Designing a minibinder against quinol monooxygenase YgiN

The target was quinol monooxygenase YgiN from Bacteroidota, or possibly one domain of it: MAQQTIVRIVAQATVEPSDWDAFRAMVRETKEIVAREGHERVLTHACYCDPATFQCLIVEAYANEAALLAHLQLIQPLSEKYRVNWQINRLDLLGPYSNETLAALTGNMDEGAWAHYEIQVPTE

The starting minibinder was: LEETIKYLYDHLPEEHREEFLKMIKEKKSPSEVIAFLNKHGTKNPDFTHQAVLLLAALIEEAKQ

The predicted pose of the binder on its target:
């Protein structure tokens, strides 16, 4: 049987209003990077935004945890390039994350602001 | 790796920066380093991303 390895992120975020244009530019450059990573590694990467409230919903899926880490490595320079002030208000992590990666992703978040769901309900 | 360590160092409160470097130099466990960064770091997602990258590098290094 094939083993489920896909890891997914659903994040709800607020962006500092004065950084809205910089955030959108950062998202566009991230999309270019994702295109080069390829669909076999990055299965989903979409950012839905409400410009009236500066709220975003970000949906990501990676073939496995290693692909997520490779993605983070590739976008690393964008942090200093754009210097966006933003925060994650809610983080839902789906799939088989290692405990260490879970701790690193969630450790600075308030209790109740995140959840981990490892098991996908089978469609059969 | 050097870029990740520099980012984290620059974004920690000044009073915690030398302890961070000491932990790296002394090869503290990945769990200890992440706990430190979670306790003293910022809530900016970019900081979190860099912390995850450092964790992955420290785990890989421990396999020597």
């Amino acid at each position: 049987m094939a083993q489920q390895t896909i890891v997914r992120i659903v994040a709800q975020a607020t962006v500092e209003p004065s950084d809205w244009d910089a955030f959108r530019a950062m998202v566009r450059e991230t999309k270019e990077i994702v295109a080069r990573e390829g669909h076999e590694r990055v299965l989903t990467h979409a950012c839905y935004c409400d410009p009236a409230t500066f709220q975003c919903l970000i949906v990501e899926a990676y073939a496995n945890e290693a692909a997520l880490l490779a993605h983070l490595q590739l976008i690393q320079p964008l942090s200093e390039k754009y210097r966006v002030n933003w925060q994650i208000n809610r983080l839902d992590l789906l799939g088989p994350y290692s405990n260490e990666t879970l701790a690193a992703l969630t450790g600075n978040m308030d209790e109740g602001a995140w959840a981990h769901y490892e098991i996908q309900v089978p469609t059969e | 790796l050097e870029e990740t360590i520099k980012y984290l160092y620059d974004h920690l409160p000044e009073e915690h920066r030398e302890e961070f470097l000491k932990m790296i130099k002394e090869k503290k466990s990945p769990s200890e380093v992440i706990a430190f960064l979670n306790k003293h770091g910022t809530k900016n997602p970019d900081f979190t991303h860099q912390a995850v990258l450092l964790l992955a590098a420290l785990i890989e290094e421990a396999k020597q």

All structures and binding outcomes here were computed predictions, with no experimental test.

1. The first round changed binder lysine 43 to methionine, threonine 48 to tyrosine and leucine 55 to phenylalanine. It scored far below the starting design, with no reliable pose. Loop residue Lys43 had formed a salt bridge with target Asp110, which methionine cannot do. On helix 4, Thr48 and Leu55 had rested against target Leu105 and Glu100, where aromatic rings may have been too bulky.

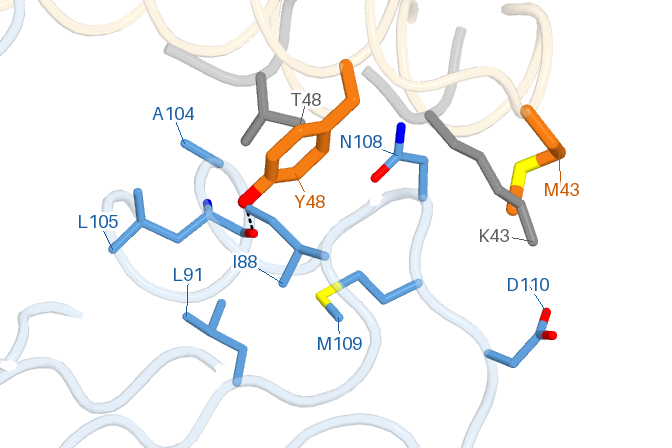
Threonine 48 to tyrosine and lysine 43 to methionine, with old side chains gray, new ones orange, and target residues including Leu105 and Asp110 blue. Here and below, any dashes link polar atoms that lie close in one sampled model; the text follows the consensus of the predictions, so the two can differ.

2. Leucine 1 to methionine, asparagine 44 to aspartate and proline 45 to alanine ranked worse than the start. Asn44 had hydrogen-bonded to the backbone of target Val84, and Pro45 had lain against target Trp86, Gln87 and Ile88. Their replacements only grazed target Asn108, and helix 1 lost contacts too, suggesting that the binder had shifted. Position 1 made no lasting contact either way.

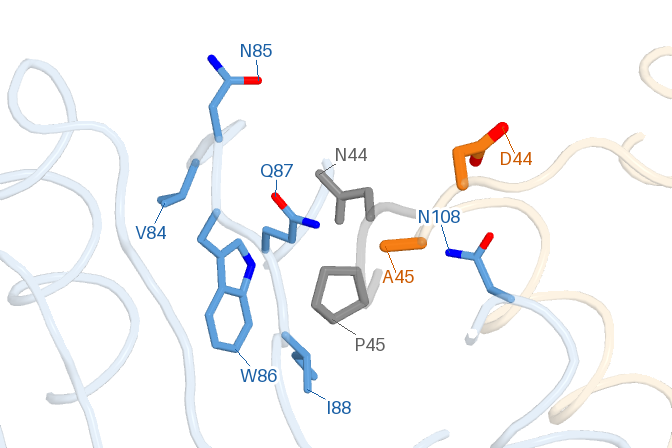
Proline 45 to alanine and asparagine 44 to aspartate, with target Val84 through Ile88 and Asn108.

3. Leucine 8 to phenylalanine, proline 13 to serine and isoleucine 59 to alanine were strongly disfavored against the start. No dependable complex emerged. Only Ile59 had steadily touched the target, at Glu100, so the contacts explained little; the other mutations might have disturbed the binder's own fold.

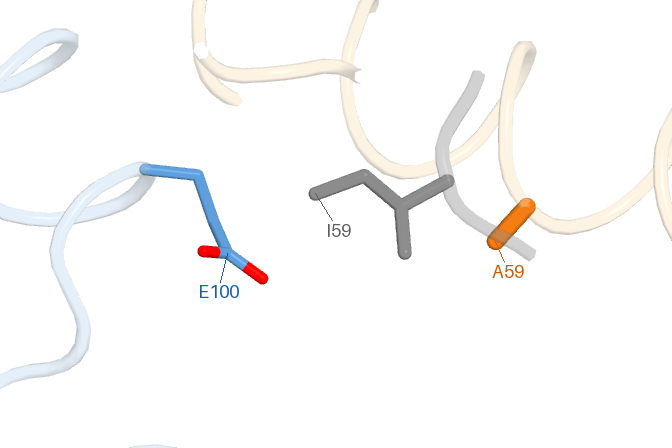
Isoleucine 59 to alanine, with target Glu100.

4. With aspartate 46 to asparagine, valine 52 to alanine and leucine 53 to isoleucine, the modelled interaction got much weaker, and the pose was uncertain. On helix 4, Asp46 had hydrogen-bonded to target Ser79, Val52 had nestled among target Leu72, Ala104 and Leu105, and Leu53 had met target Leu72, Gln73 and Gln76. Shrinking one hydrophobic side chain and reshaping its neighbour plausibly loosened that fit.

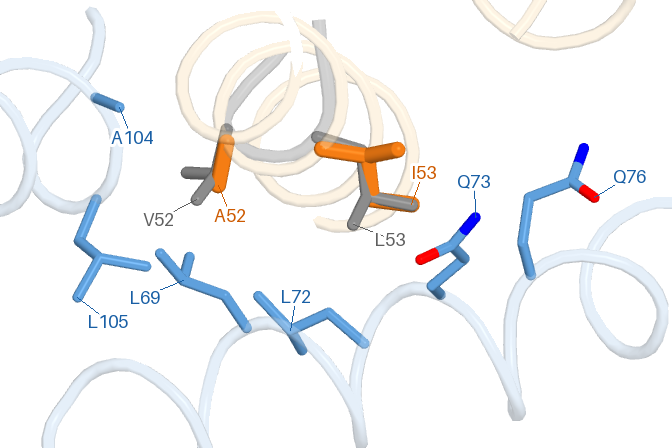
Leucine 53 to isoleucine and valine 52 to alanine, with target Leu72, Gln76, Ala104 and Leu105.

5. Lysine 43 to leucine, proline 45 to serine and threonine 48 to isoleucine made binding far less likely than for the start, by the model. The binder could not be placed reliably. The charge facing target Asp110 was gone again, but the residues meeting target Trp86 and Leu105 had also changed, so no single cause stood out.

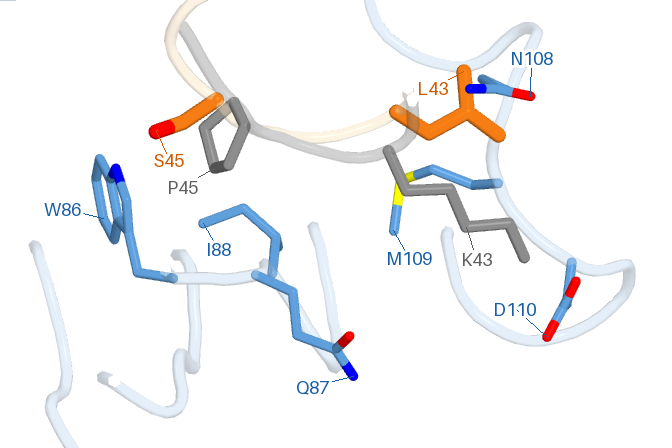
Proline 45 to serine and lysine 43 to leucine, overlaid on the earlier pose, with target Trp86 and Asp110.

6. Glutamine 50 to histidine scored above the start and became the best design so far. This helix 4 position stayed against target Gln76, although its hydrogen bond was absent in this model. The flat, less flexible ring may have offered a better packing surface.

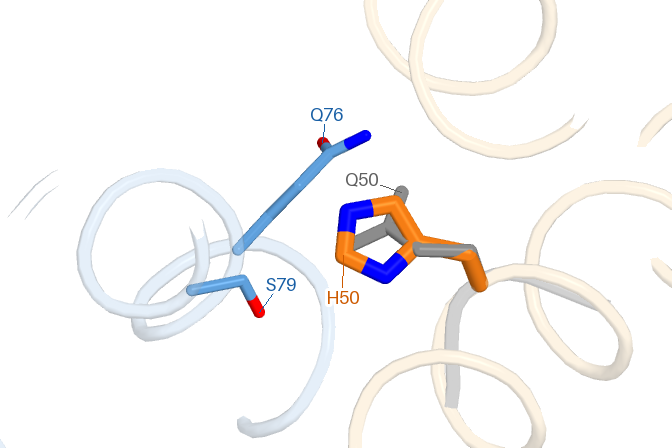
Glutamine 50 to histidine, with target Gln76 and Ser79.

7. Leucine 1 to serine, threonine 4 to leucine and glutamate 61 to alanine were favored over the round 6 design and carried forward. Position 4 traded a hydrogen bond to target Gln76 for a glancing contact, while positions 1 and 61 stayed off the interface. Binder Asp46 and Thr48 picked up hydrogen bonds to target Ser79 and Asn108, and Ala56 left target Leu69. Leucine and alanine suit helices, so the benefit may have been indirect.

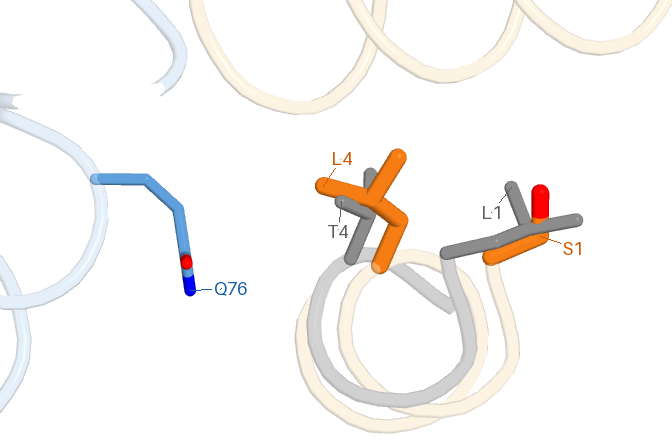
Threonine 4 to leucine and leucine 1 to serine, with target Gln76.

8. Asparagine 44 to serine ranked far worse than the round 7 design. The hydrogen bond to the target's Val84 backbone vanished, and serine found no steady partner. Binder Tyr7 also left target Ser79 and Glu80, and Lys43 lost its bond to the target's Asn108 backbone, though some contacts formed elsewhere. Serine was probably too short to anchor the loop as the amide had.

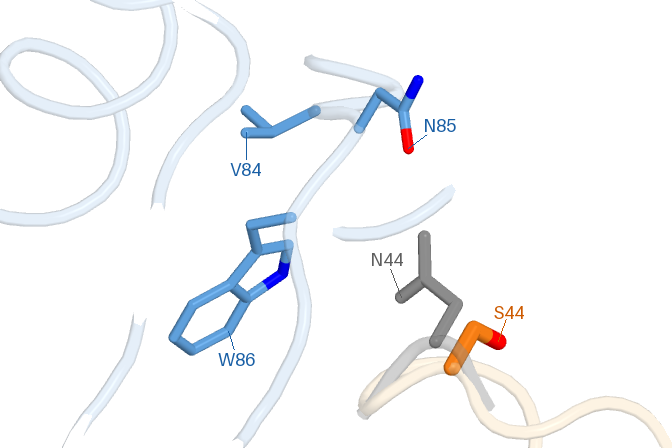
Asparagine 44 to serine, with target Val84, Asn85 and Trp86.

9. Asparagine 38 to leucine scored about level with the best design so far and was not kept. This helix 3 position gave up a hydrogen bond to the target's Ala103 backbone, but now touched target Ala104 and Asn108 as well as Gly107. Broader packing apparently offset the lost bond.

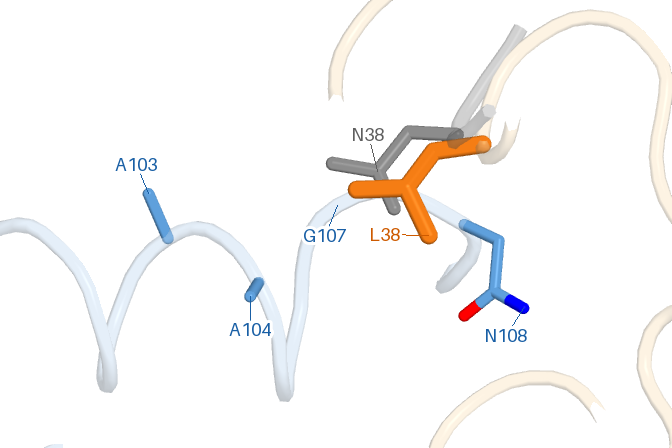
Asparagine 38 to leucine, with target Ala103, Ala104, Gly107 and Asn108.

10. Glutamate 3 to lysine, proline 45 to alanine and isoleucine 59 to glutamine weakened the modelled interaction relative to round 7. Ala45 lost target Gln87 but kept Trp86 and Ile88, adding a bond between its backbone and that of Trp86. Lys3 lost a faint contact with target Gln76, and Gln59 only brushed target Glu100. Losing isoleucine's nonpolar packing was one possible cause.

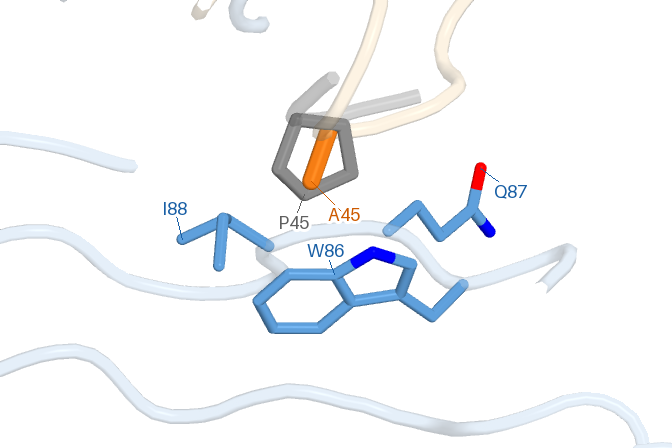
Proline 45 to alanine, with target Trp86, Gln87 and Ile88.

11. Tyrosine 7 to arginine, lysine 43 to asparagine and leucine 53 to serine were heavily disfavored by the calculation, which gave no trustworthy pose. The mutations removed an aromatic ring from target Ser79 and Glu80, a positive charge from target Asp110, and a hydrophobic side chain from beside target Leu72. Any of these losses could have mattered.

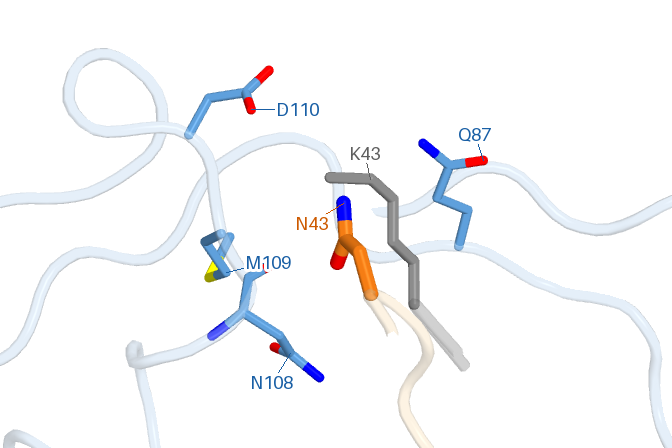
Lysine 43 to asparagine, with target Gln87, Asn108, Met109 and Asp110.

12. Glutamate 3 to leucine left the ranking essentially unchanged, and the round 7 design stayed. Both side chains merely skimmed target Gln76, though neighbouring Leu4 now settled against it. This helix 1 position seemed too peripheral for the swap to matter.

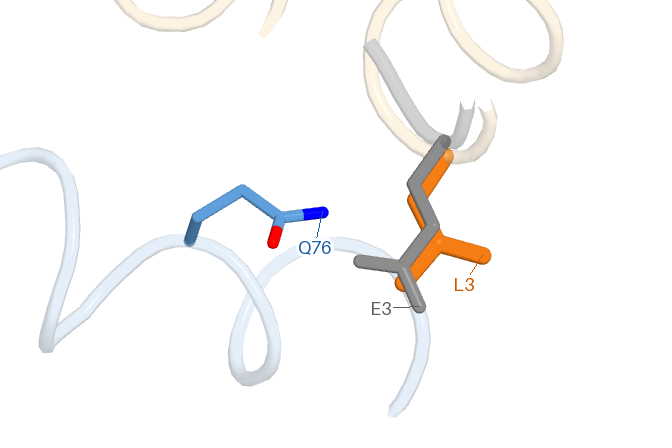
Glutamate 3 to leucine, with target Gln76.

13. Asparagine 44 to aspartate, proline 45 to alanine and threonine 48 to glycine scored far below the best design so far. The binding mode was unresolved. Aspartate lacks the amide donor that probably served the target's Val84 backbone. Glycine removed the side chain beside target Leu105 and Asn108, and may also have destabilized helix 4.

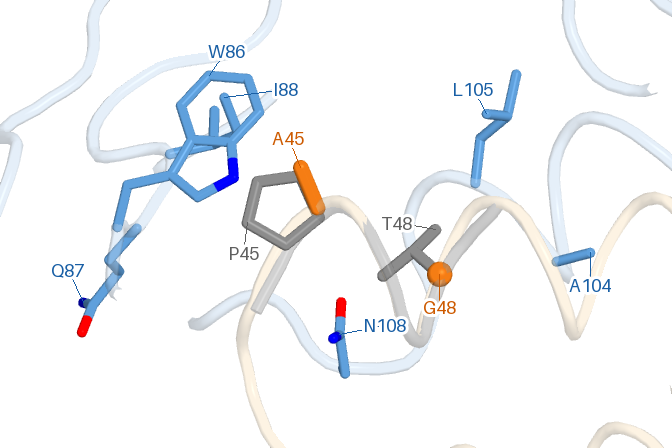
Proline 45 to alanine and threonine 48 to glycine, overlaid on the earlier pose, with target Trp86, Leu105 and Asn108.

14. Asparagine 38 to aspartate, lysine 43 to arginine and aspartate 46 to tyrosine roughly tied with the round 7 design and were not adopted. Arg43 preserved the salt bridge to target Asp110. Tyr46 spread across target Met26, Ser79, Arg83, Val84 and Trp86 and bonded to the Val84 backbone. Those gains may have balanced the lost hydrogen bonds to target Ala103, Asn108 and Ser79.

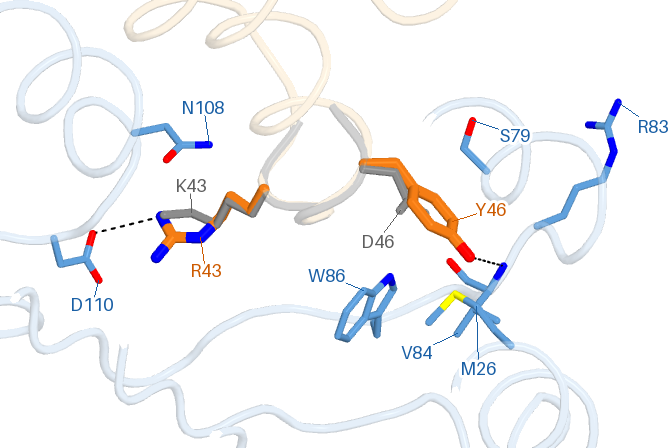
Aspartate 46 to tyrosine and lysine 43 to arginine, with target Met26, Ser79, Val84, Trp86 and Asp110.

15. Proline 45 to alanine, histidine 49 to arginine and alanine 51 to lysine ranked better than the round 7 design and were kept. Ala45, which has the backbone NH that proline lacks, bonded to the target's Trp86 backbone. The longer Arg49 retained target Leu72 and also reached Ile75 and Trp86. Lys51 bonded to the target's Ala104 backbone from a previously idle position, while Thr48 lost its bond to target Asn108. No mutation could be credited alone, and Ala45 had also appeared in disfavored variants.

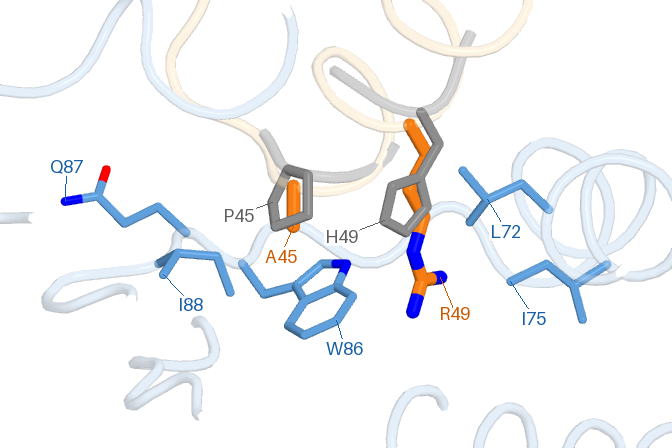
Proline 45 to alanine and histidine 49 to arginine, with target Leu72, Ile75, Trp86 and Ile88.

16. Asparagine 38 to histidine, alanine 45 to leucine and arginine 49 to glutamine left the design much less likely to bind than round 15, by the model. No convincing pose was found. Leucine may have crowded target Trp86 and Ile88, glutamine may have fallen short of target Ile75, and histidine may not have preserved the bond to target Ala103.

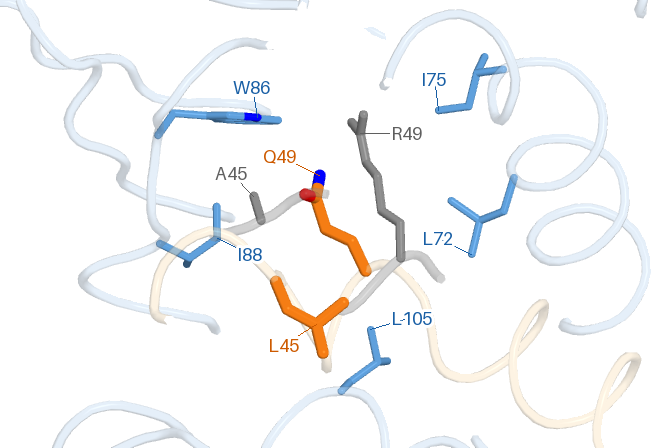
Arginine 49 to glutamine and alanine 45 to leucine, overlaid on the earlier pose, with target Leu72, Ile75, Trp86 and Ile88.

The best design overall came from round 15 and included the mutations of rounds 6 and 7. It ranked far better than the start, with a confidently predicted interface: SEELIKYLYDHLPEEHREEFLKMIKEKKSPSEVIAFLNKHGTKNADFTRHKVLLLAALIEAAKQ

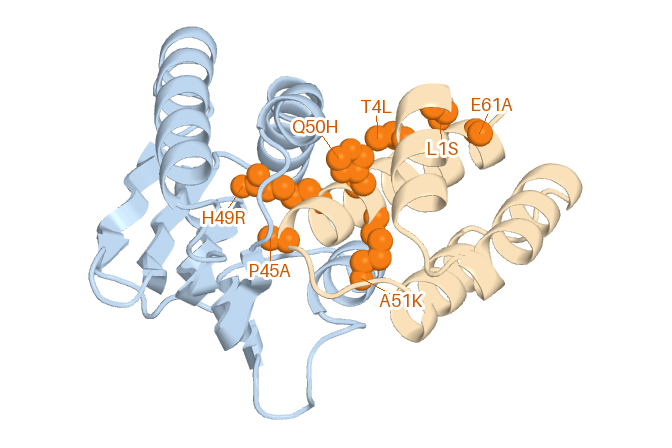
The final complex, with the target pale blue, the binder pale orange and side chains that differ from the start as orange spheres.

The predictions favored an interface carried by binder helix 4 and the preceding loop. Nonpolar Val52, Leu53, Leu55, Ala56 and Ile59, along with Thr48, covered the target helices around Leu69, Leu72, Glu100 and Leu105. Small Ala45 and long Arg49 met target Trp86, while His50 lay against target Gln76 and hydrogen-bonded to it in the final model. The target's backbone took hydrogen bonds from several binder residues, including Ala45, Lys51 and Asn44, whose amide had the clearest individual support. Position 43 did best with a positive charge facing target Asp110, whereas positions 3, 38 and 46 tolerated some substitutions.

The calculations argued most directly against shortening Asn44 to serine. With less certainty, because the mutations came in groups, they also disfavored neutralizing position 43, placing a bulky residue at 45, replacing Thr48, and making positions 52, 53 or 59 smaller or polar.